Scientist: Our target is a PaaX-like central Cas2-like domain-containing protein from the Microgenomates group. The site covers its acidic C-terminal end and a nearby lysine-bearing loop.

Target: MKVILTTLDKNLDWVMVPSRAESYRRLKMGPKADLWDEFWKEYYASSVRDGVEKLLRKGKVEMREVGGVTEVKITNKGRNEVIKLKMGELGIQKLPIWDKKWRMVFFDVDELNKTKRDQLRKWLLKLGLKRMQRSVFVYPYPLEKEIRFLREVLGVPHGVKLVTAELIENDDDLKEIFDL

Starting antibody Fv: VH: EVQLQESGPSLVKPSQTLSLTCSVTGDLSKVRGVSWIRKFPGNKLEYMGYIKYSGATFYHPSLKSRISITRDTSKNQHYLQLSSVTTEDTATYYCANRFLTYWGEGTLVTVSA VL: DIVLTQSPATLSVTPGDSVSLSCRASQSVKKYLHWYQQKSHESPRLLIKYASTLMSGIPSRFSGSGSGTDFTLSINSVETEDFGMYFCQQSLSDPWTFGGGTKLEIK

The two are predicted to dock like this:
């Protein structure tokens, strides 16, 4: 249940779920109806319960009972699954006609530890960027969405800069690499 | 160093097809795609078109109906064909890399009956 | 097509003179203007890329300036090896086009 994991990942806290003992009507009409509408209004209670039970068996969520209400929270294993799903959806759209601008990505070496720098390098290369320097990457097409996503997922909100250059002198090698 | 060399017939009759070969030797990393340029009598240069490393082509609109640029990557050769030639196609023909940094020596092609 | 107009058509000078060659575009080519030298019986040689970037191996007496529609190639203290044809070329818009050339000749 990808939807359950992504919903829990948004809050990173305990979220109420339907129990076997609670009717859908009591949840909708009770004092917690707003919480139901926030998270689960598009789904049947049985589908949510079945999905949570599967995720619990896989160790991707944990469960507790507080005040007669069943709550679940995403685990680190579940969060790693969400990261993999979101990264699998990541892809750069190429312009049909190149706008003759270069997008450059710079790491702030003083703001990032080695592990985060290595993760960023790996993902930028996977997206098809060319490494110019150890902490400098280049691409011919717009990257704003992809870089914003990488900042959020990797927890590096200030360590990555995106620059759009109108001209790079001596860019013939880059044009050959990207077949421009 | 990279080297480009044009080859083909120096005389072509009107209505025939002009066929030229560009051979690339040396540092092949400097020439992945090829451009064709010609210089008319009177020192006028015309950019004819290119082929990218991917095989995609661009042709000058005035030549589009008569021109074909192709390649054989296993031989490091690129080919120009210009069909239905007239005396106005008499020129020195050059191949170059896509960005016109490295040029061949040029070959004069005369179109005459 | 973007038309590049070079002036003068012929420039006669004595070695040691300093000269400027003009290239004017029919519409803006931004900085996408390049300069070539072609001596008799030789192929063109790229001198200056992107209006002002001097290519490796080109003597520093050559310089380029301009942006948009008006461009200048300057040669400070012309040497005997500099005589020949000079062409500008734009790469902003397809089809790429060349200027008509300026012949630099000995007076």
């Amino acid at each position: 249940m990808k939807v359950i994991l992504t919903t829990l990942d948004k809050n990173l806290d305990w979220v109420m779920v339907p129990s076997r003992a609670e009717s859908y009507r009591r949840l909708k009409m009770g004092p917690k109806a707003d919480l139901w509408d926030e998270f689960w209004k598009e789904y049947y209670a049985s589908s949510v319960r079945d999905g949570v039970e599967k995720l619990l068996r896989k160790g991707k969520v944990e469960m507790r009972e507080v005040g007669g209400v069943t709550e679940v929270k995403i685990t680190n294993k579940g969060r790693n699954e969400v990261i993999k799903l979101k990264m699998g959806e990541l892809g750069i759209q190429k312009l049909p006609i190149w706008d003759k601008k270069w997008r450059m990505v710079f790491f702030d070496v003083d703001e990032l530890n080695k592990t985060k720098r290595d993760q960023l390098r790996k993902w930028l290369l996977k997206l098809g960027l060319k490494r110019m320097q150890r902490s400098v990457f280049v691409y011919p097409y717009p990257l704003e969405k992809e870089i914003r996503f990488l900042r959020e997922v990797l927890g590096v909100p200030h360590g990555v800069k995106l620059v759009t250059a109108e001209l790079i002198e001596n860019d013939d090698d880059l044009k050959e690499i990207f077949d421009l | 160093e990279v080297q480009l060399q044009e080859s083909g017939p120096s005389l072509v009759k009107p209505s025939q097809t002009l066929s030229l070969t560009c051979s690339v030797t040396g540092d092949l990393s400097k020439v992945r795609g090829v451009s064709w340029i010609r210089k008319f009598p009177g020192n006028k240069l015309e950019y004819m078109g290119y082929i990218k490393y991917s095989g995609a082509t661009f042709y000058h609109p005035s030549l589009k109906s008569r021109i074909s640029i192709t390649r054989d990557t296993s031989k490091n050769q690129h080919y120009l064909q210009l069909s239905s030639v007239t005396t106005e196609d008499t020129a020195t023909y050059y191949c170059a890399n896509r960005f016109l940094t490295y040029w061949g020596e040029g070959t004069l092609v005369t179109v005459s009956a | 097509d973007i038309v590049l107009t070079q002036s003068p058509a012929t420039l006669s000078v004595t070695p040691g003179d300093s000269v400027s060659l003009s290239c004017r575009a029919s519409q803006s080519v931004k900085k996408y203007l390049h300069w070539y030298q072609q001596k008799s019986h030789e192929s063109p040689r790229l001198l200056i890329k992107y209006a002002s970037t001097l290519m490796s191996g080109i003597p520093s007496r050559f310089s380029g300036s301009g942006s948009g529609t008006d461009f200048t190639l300057s040669i400070n203290s012309v040497e005997t090896e500099d005589f020949g044809m000079y062409f500008c070329q734009q790469s902003l818009s397809d089809p790429w086009t060349f200027g008509g050339g300026t012949k630099l000749e000995i007076k």

Colleague: Every structure and effect on binding here is computed, not measured. Numbering runs sequentially along each chain.

Scientist: Determine whether binding rises after light-chain K49Y.

Colleague: No, predicted binding falls sharply. This framework lysine forms a salt bridge with target D172, which tyrosine cannot do. The mutant has no reliable bound structure.

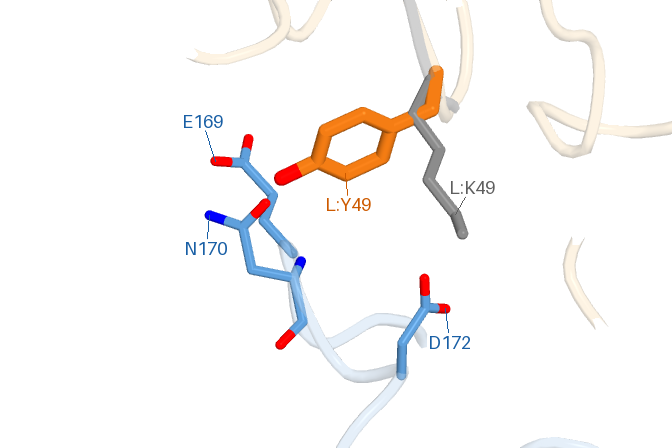
Light-chain K49Y is overlaid on the earlier pose, old side chain gray and new orange, with target E169, N170 and D172 blue. In every panel, a dashed line is a polar contact in that particular model; the text follows the consensus of the predictions, so the two can differ.

Scientist: Might heavy-chain G33W make this a weaker binder?

Colleague: Yes, far weaker in the prediction. This CDR-H1 glycine only grazes target E176. With tryptophan the docking becomes uncertain, perhaps because its rigid rings fit poorly.

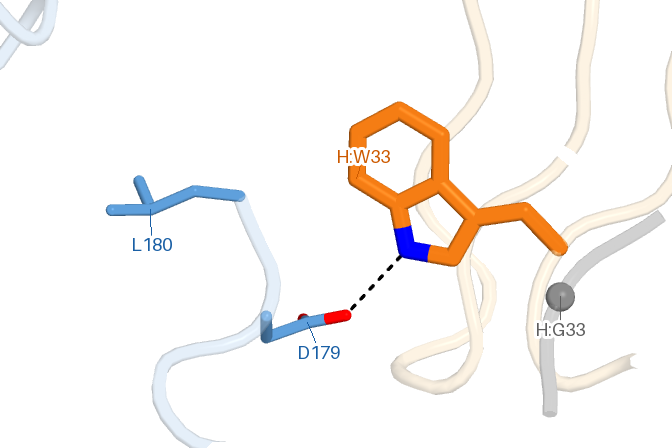
Heavy-chain G33W is shown with target D179 and L180.

Scientist: Say whether heavy-chain R98F raises binding.

Colleague: It doesn't; it greatly lowers expected binding. The CDR-H3 arginine hydrogen-bonds to the backbone of target L180. Phenylalanine's ring has no donor, which may explain why no convincing complex emerges.

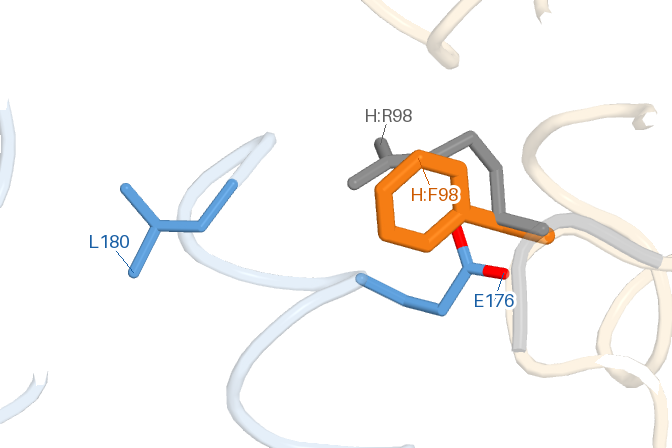
Heavy-chain R98F is overlaid on the earlier pose beside target E176 and L180.

Scientist: Explain whether light-chain Y50F gains or loses affinity.

Colleague: It loses predicted affinity. This CDR-L2 tyrosine rests against target L167 and hydrogen-bonds to D171 and K175. Removing just its hydroxyl leaves the placement uncertain, so those bonds probably matter.

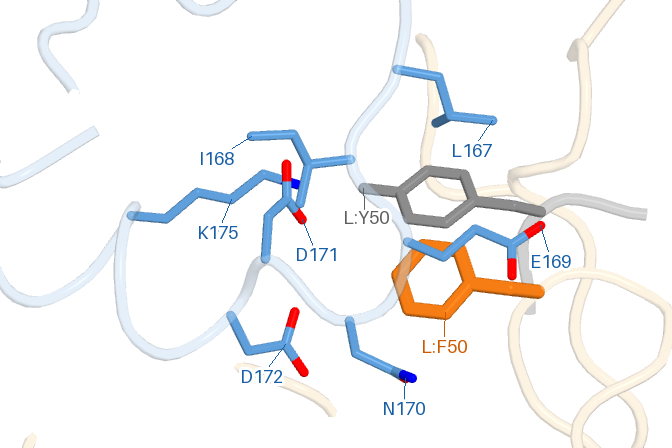
Light-chain Y50F is shown with target residues including L167, D171 and K175.

Scientist: Does binding rise after heavy-chain S54P and F99W together?

Colleague: No, computed binding falls steeply, with no dependable pose. S54 in CDR-H2 hydrogen-bonds to target D179, while F99 in CDR-H3 lies against target D172, K175 and E176. This pair alone cannot apportion the blame.

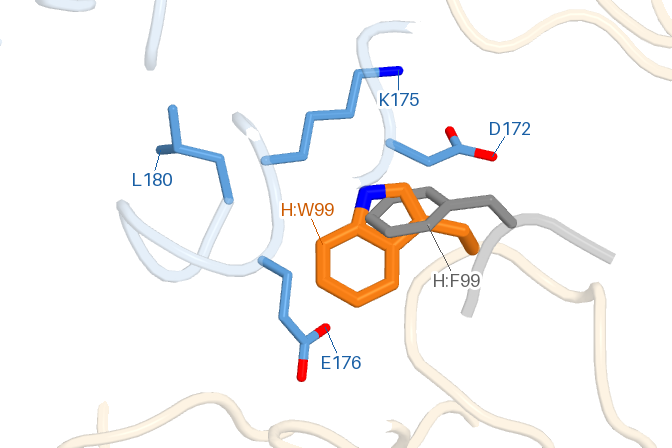
Heavy-chain F99W is shown with target D172, K175, E176 and L180.

Scientist: I wonder whether heavy-chain G33Q with F99P weakens the binder.

Colleague: Yes, it is predicted to be much weaker. Glutamine adds bulk near target E176, while proline removes the aromatic packing and may bend CDR-H3. Either could account for the unsettled docking.

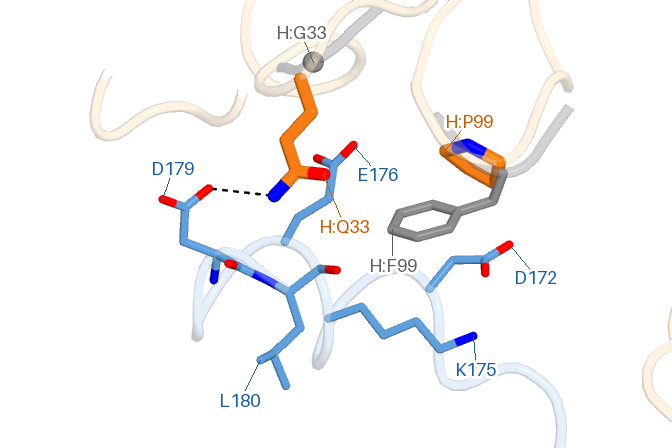
Heavy-chain G33Q and F99P are shown with target D172, K175, E176, D179 and L180.

Scientist: Say whether heavy-chain R32S plus light-chain K49T raises binding.

Colleague: It doesn't; modelled binding drops heavily. The swaps remove a CDR-H1 arginine resting on target E176 and the lysine paired with target D172. No clear pose results, and their effects cannot be separated.

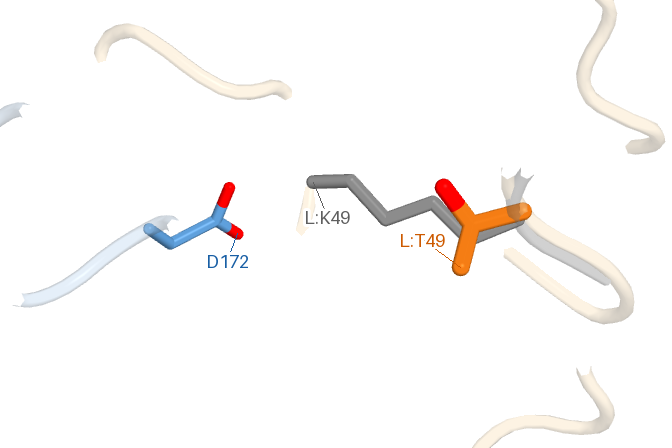
Light-chain K49T is overlaid on the earlier pose beside target D172.

Scientist: Does light-chain Y50R gain or lose affinity?

Colleague: It loses a great deal of predicted affinity, and its placement is doubtful. Arginine can donate hydrogen bonds, but presumably cannot reproduce tyrosine's fit against target L167, D171 and K175.

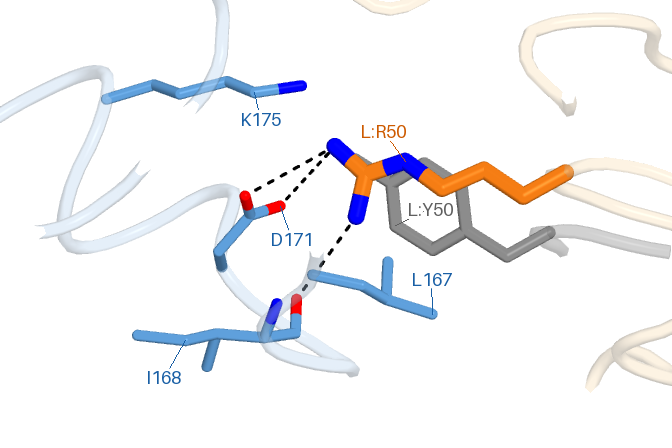
Light-chain Y50R is shown with target L167, I168, D171 and K175.

Scientist: Determine whether binding rises after heavy-chain S54P alone.

Colleague: No, expected binding falls sharply, with no trustworthy structure. Serine hydrogen-bonds to target D179 through both backbone and side chain. Proline has neither an amide hydrogen nor a hydroxyl, a likely cause.

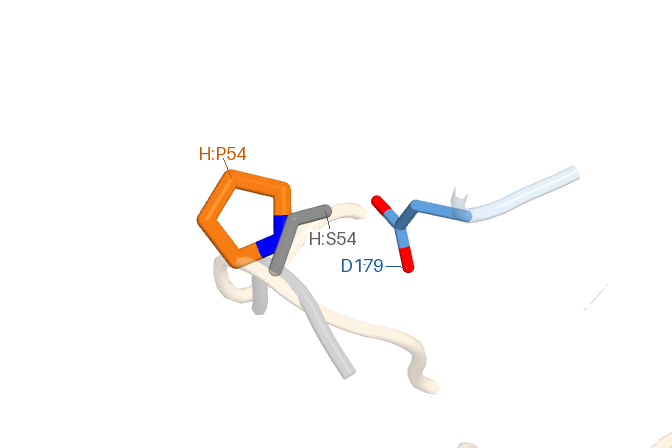
Heavy-chain S54P is overlaid on the earlier pose beside target D179.

Scientist: Might light-chain S91E make a weaker binder than the starting design?

Colleague: Not weaker; predicted to be stronger, in fact. This CDR-L3 position keeps its backbone hydrogen bond to target K100 and adds salt bridges to K100 and K175. An acid apparently suits this basic patch. The mutant becomes the current lead.

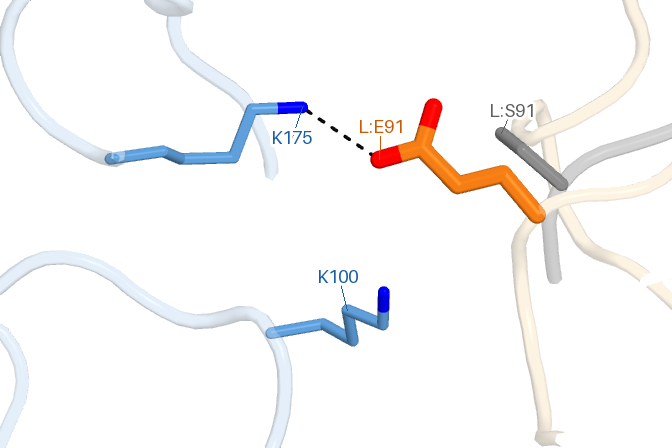
Light-chain S91E is shown with target K100 and K175.

Scientist: Say whether adding heavy-chain G33R raises binding.

Colleague: It does, in the prediction. Where glycine hardly reaches the target, arginine forms salt bridges with E176 and D179 and hydrogen-bonds to the K175 and L180 backbones. A flexible cation seems to fit where tryptophan does not.

Heavy-chain Y53 also gains contacts with target E176 and D179, although heavy-chain S54 loses its side-chain bond to D179 and light-chain E91 its salt bridge to K100. The current lead now carries both swaps.

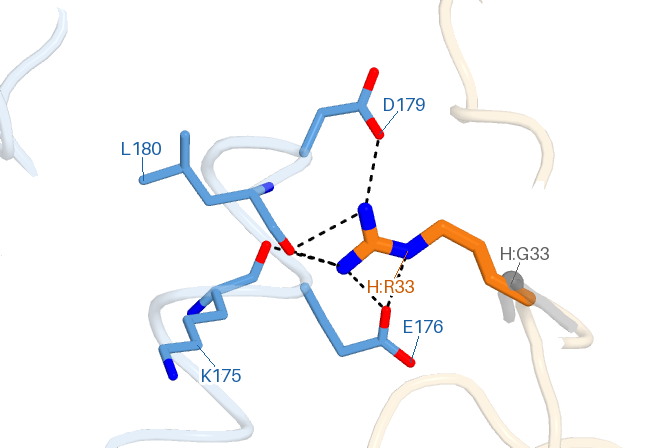
Heavy-chain G33R is shown with target K175, E176, D179 and L180.

Scientist: Explain whether light-chain Y32D gains or loses affinity against the current lead.

Colleague: It loses much of its computed affinity and has no secure pose. This CDR-L1 tyrosine nestles against target K100 and L167 and hydrogen-bonds to the K100 and E166 backbones. Aspartate is probably too short, and E166 may repel it.

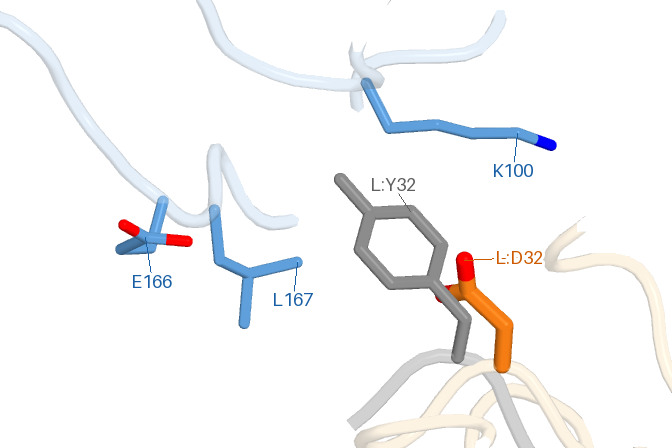
Light-chain Y32D is shown with target K100, E166 and L167.

Scientist: Does binding rise after heavy-chain R32K and F99Y?

Colleague: No, predicted binding stays about flat. Lysine only brushes target E176, where arginine packs. Tyrosine keeps phenylalanine's contacts and adds hydrogen bonds to the target's E176 and L180 backbones. The effects may cancel; neither swap is kept.

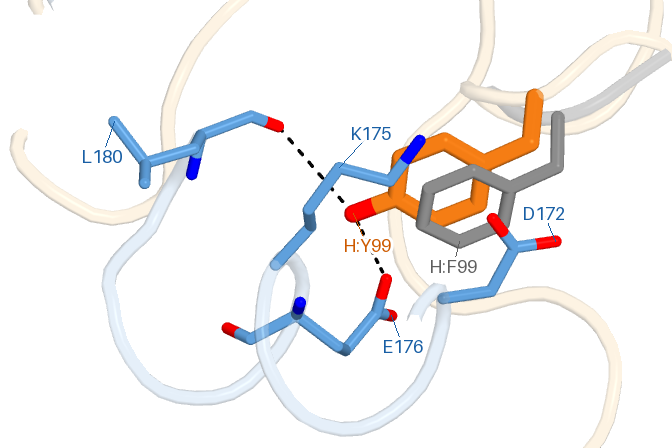
Heavy-chain F99Y is shown with target D172, K175, E176 and L180.

Scientist: Could you tell me if heavy-chain F99T weakens the binder?

Colleague: Yes, it is modelled as far weaker. Threonine touches target D172 but loses K175 and E176, and heavy-chain Y53 loses contacts too. A small side chain apparently cannot span this helical surface.

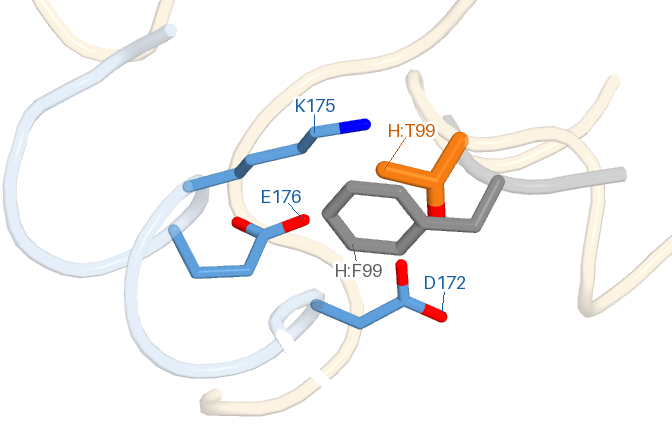
Heavy-chain F99T is shown with target D172, K175 and E176.

Scientist: Say whether heavy-chain F99L raises binding.

Colleague: It doesn't; it lowers predicted binding, though less than threonine. Leucine covers target D172 and K175 but misses E176, which heavy-chain R32 and Y53 also stop packing against. The ring's reach seems to matter beyond its hydrophobicity.

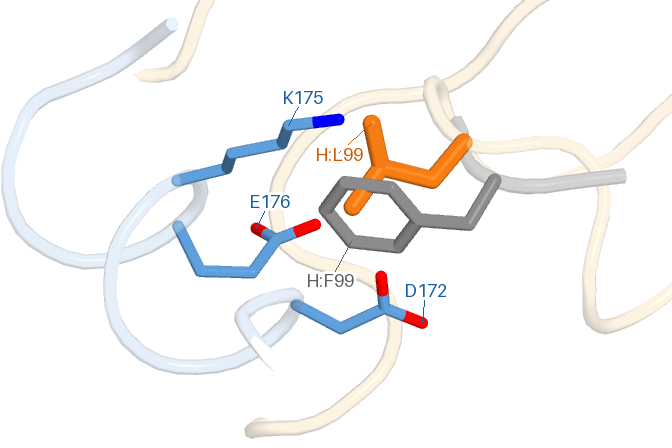
Heavy-chain F99L is shown with target D172, K175 and E176.

Scientist: Does heavy-chain R33N gain or lose affinity?

Colleague: It loses expected affinity. Short, neutral asparagine only skims target E176, giving up arginine's salt bridges and backbone bonds. Heavy-chain S54 regains its bond to target D179, apparently too little compensation. Arginine stays.

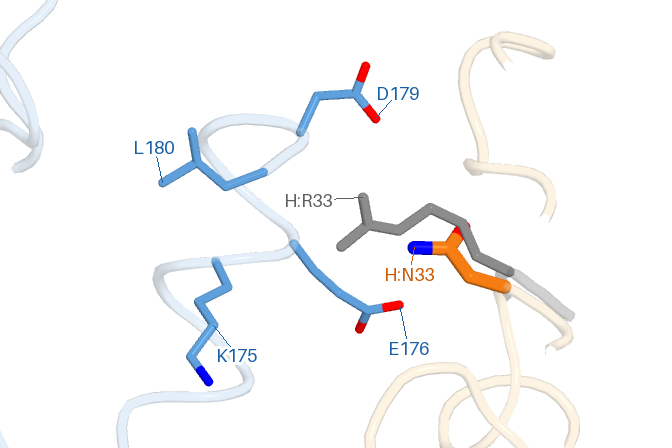
Heavy-chain R33N is shown with target K175, E176, D179 and L180.

Scientist: Determine whether binding rises after heavy-chain Y53L with light-chain K30R.

Colleague: Yes, predicted binding rises. In CDR-L1, arginine keeps lysine's salt bridge to target E166, adds hydrogen bonds to the D99, K100 and E166 backbones, and lies along K100 and K101. In CDR-H2, leucine gives up target E176 but retains the packing and backbone bond with D179. Both swaps are kept, and neither can be credited alone.

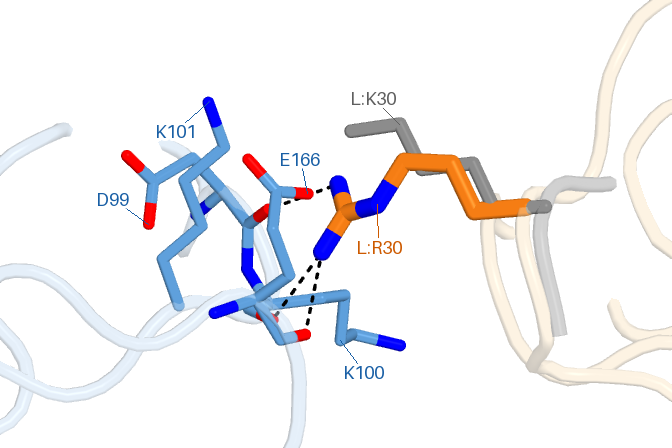
Light-chain K30R is shown with target D99, K100, K101 and E166.

Scientist: Which design comes out best overall?

Colleague: The one with heavy-chain G33R and Y53L and light-chain K30R and S91E, which is predicted to bind far better than the start.

Final design: VH: EVQLQESGPSLVKPSQTLSLTCSVTGDLSKVRRVSWIRKFPGNKLEYMGYIKLSGATFYHPSLKSRISITRDTSKNQHYLQLSSVTTEDTATYYCANRFLTYWGEGTLVTVSA VL: DIVLTQSPATLSVTPGDSVSLSCRASQSVRKYLHWYQQKSHESPRLLIKYASTLMSGIPSRFSGSGSGTDFTLSINSVETEDFGMYFCQQELSDPWTFGGGTKLEIK

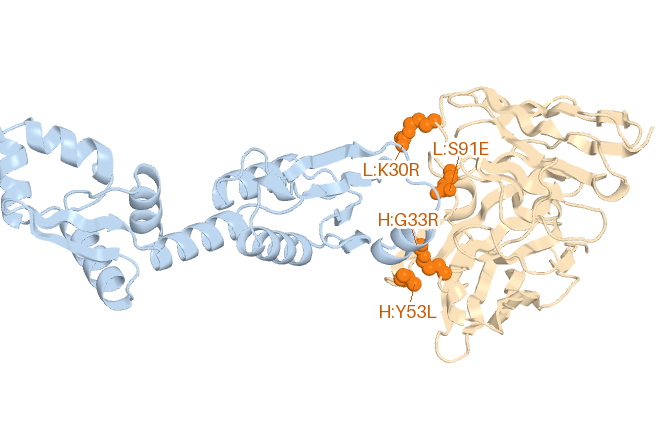
The final complex shows the target pale blue, the binder pale orange and the changed side chains as orange spheres.

Scientist: What does this target want from a binder?

Colleague: The predictions favor charges matched locally: heavy-chain R33 facing target E176 and D179, light-chain K49 facing target D172, and light-chain E91 facing target K175. They favor arginines that bond to the target's backbone, at heavy-chain 98 and possibly light-chain 30. They also favor aromatic packing, with tyrosines at light-chain 32 and 50 and phenylalanine, or perhaps tyrosine, at heavy-chain 99.

They argue against shrinking those rings, removing the hydroxyl at light-chain 50, or replacing light-chain K49 or heavy-chain R98 with aromatics. Tryptophan at heavy-chain 33 is also disfavored, as is proline at heavy-chain 54, where the backbone seems to need its hydrogen bond to target D179.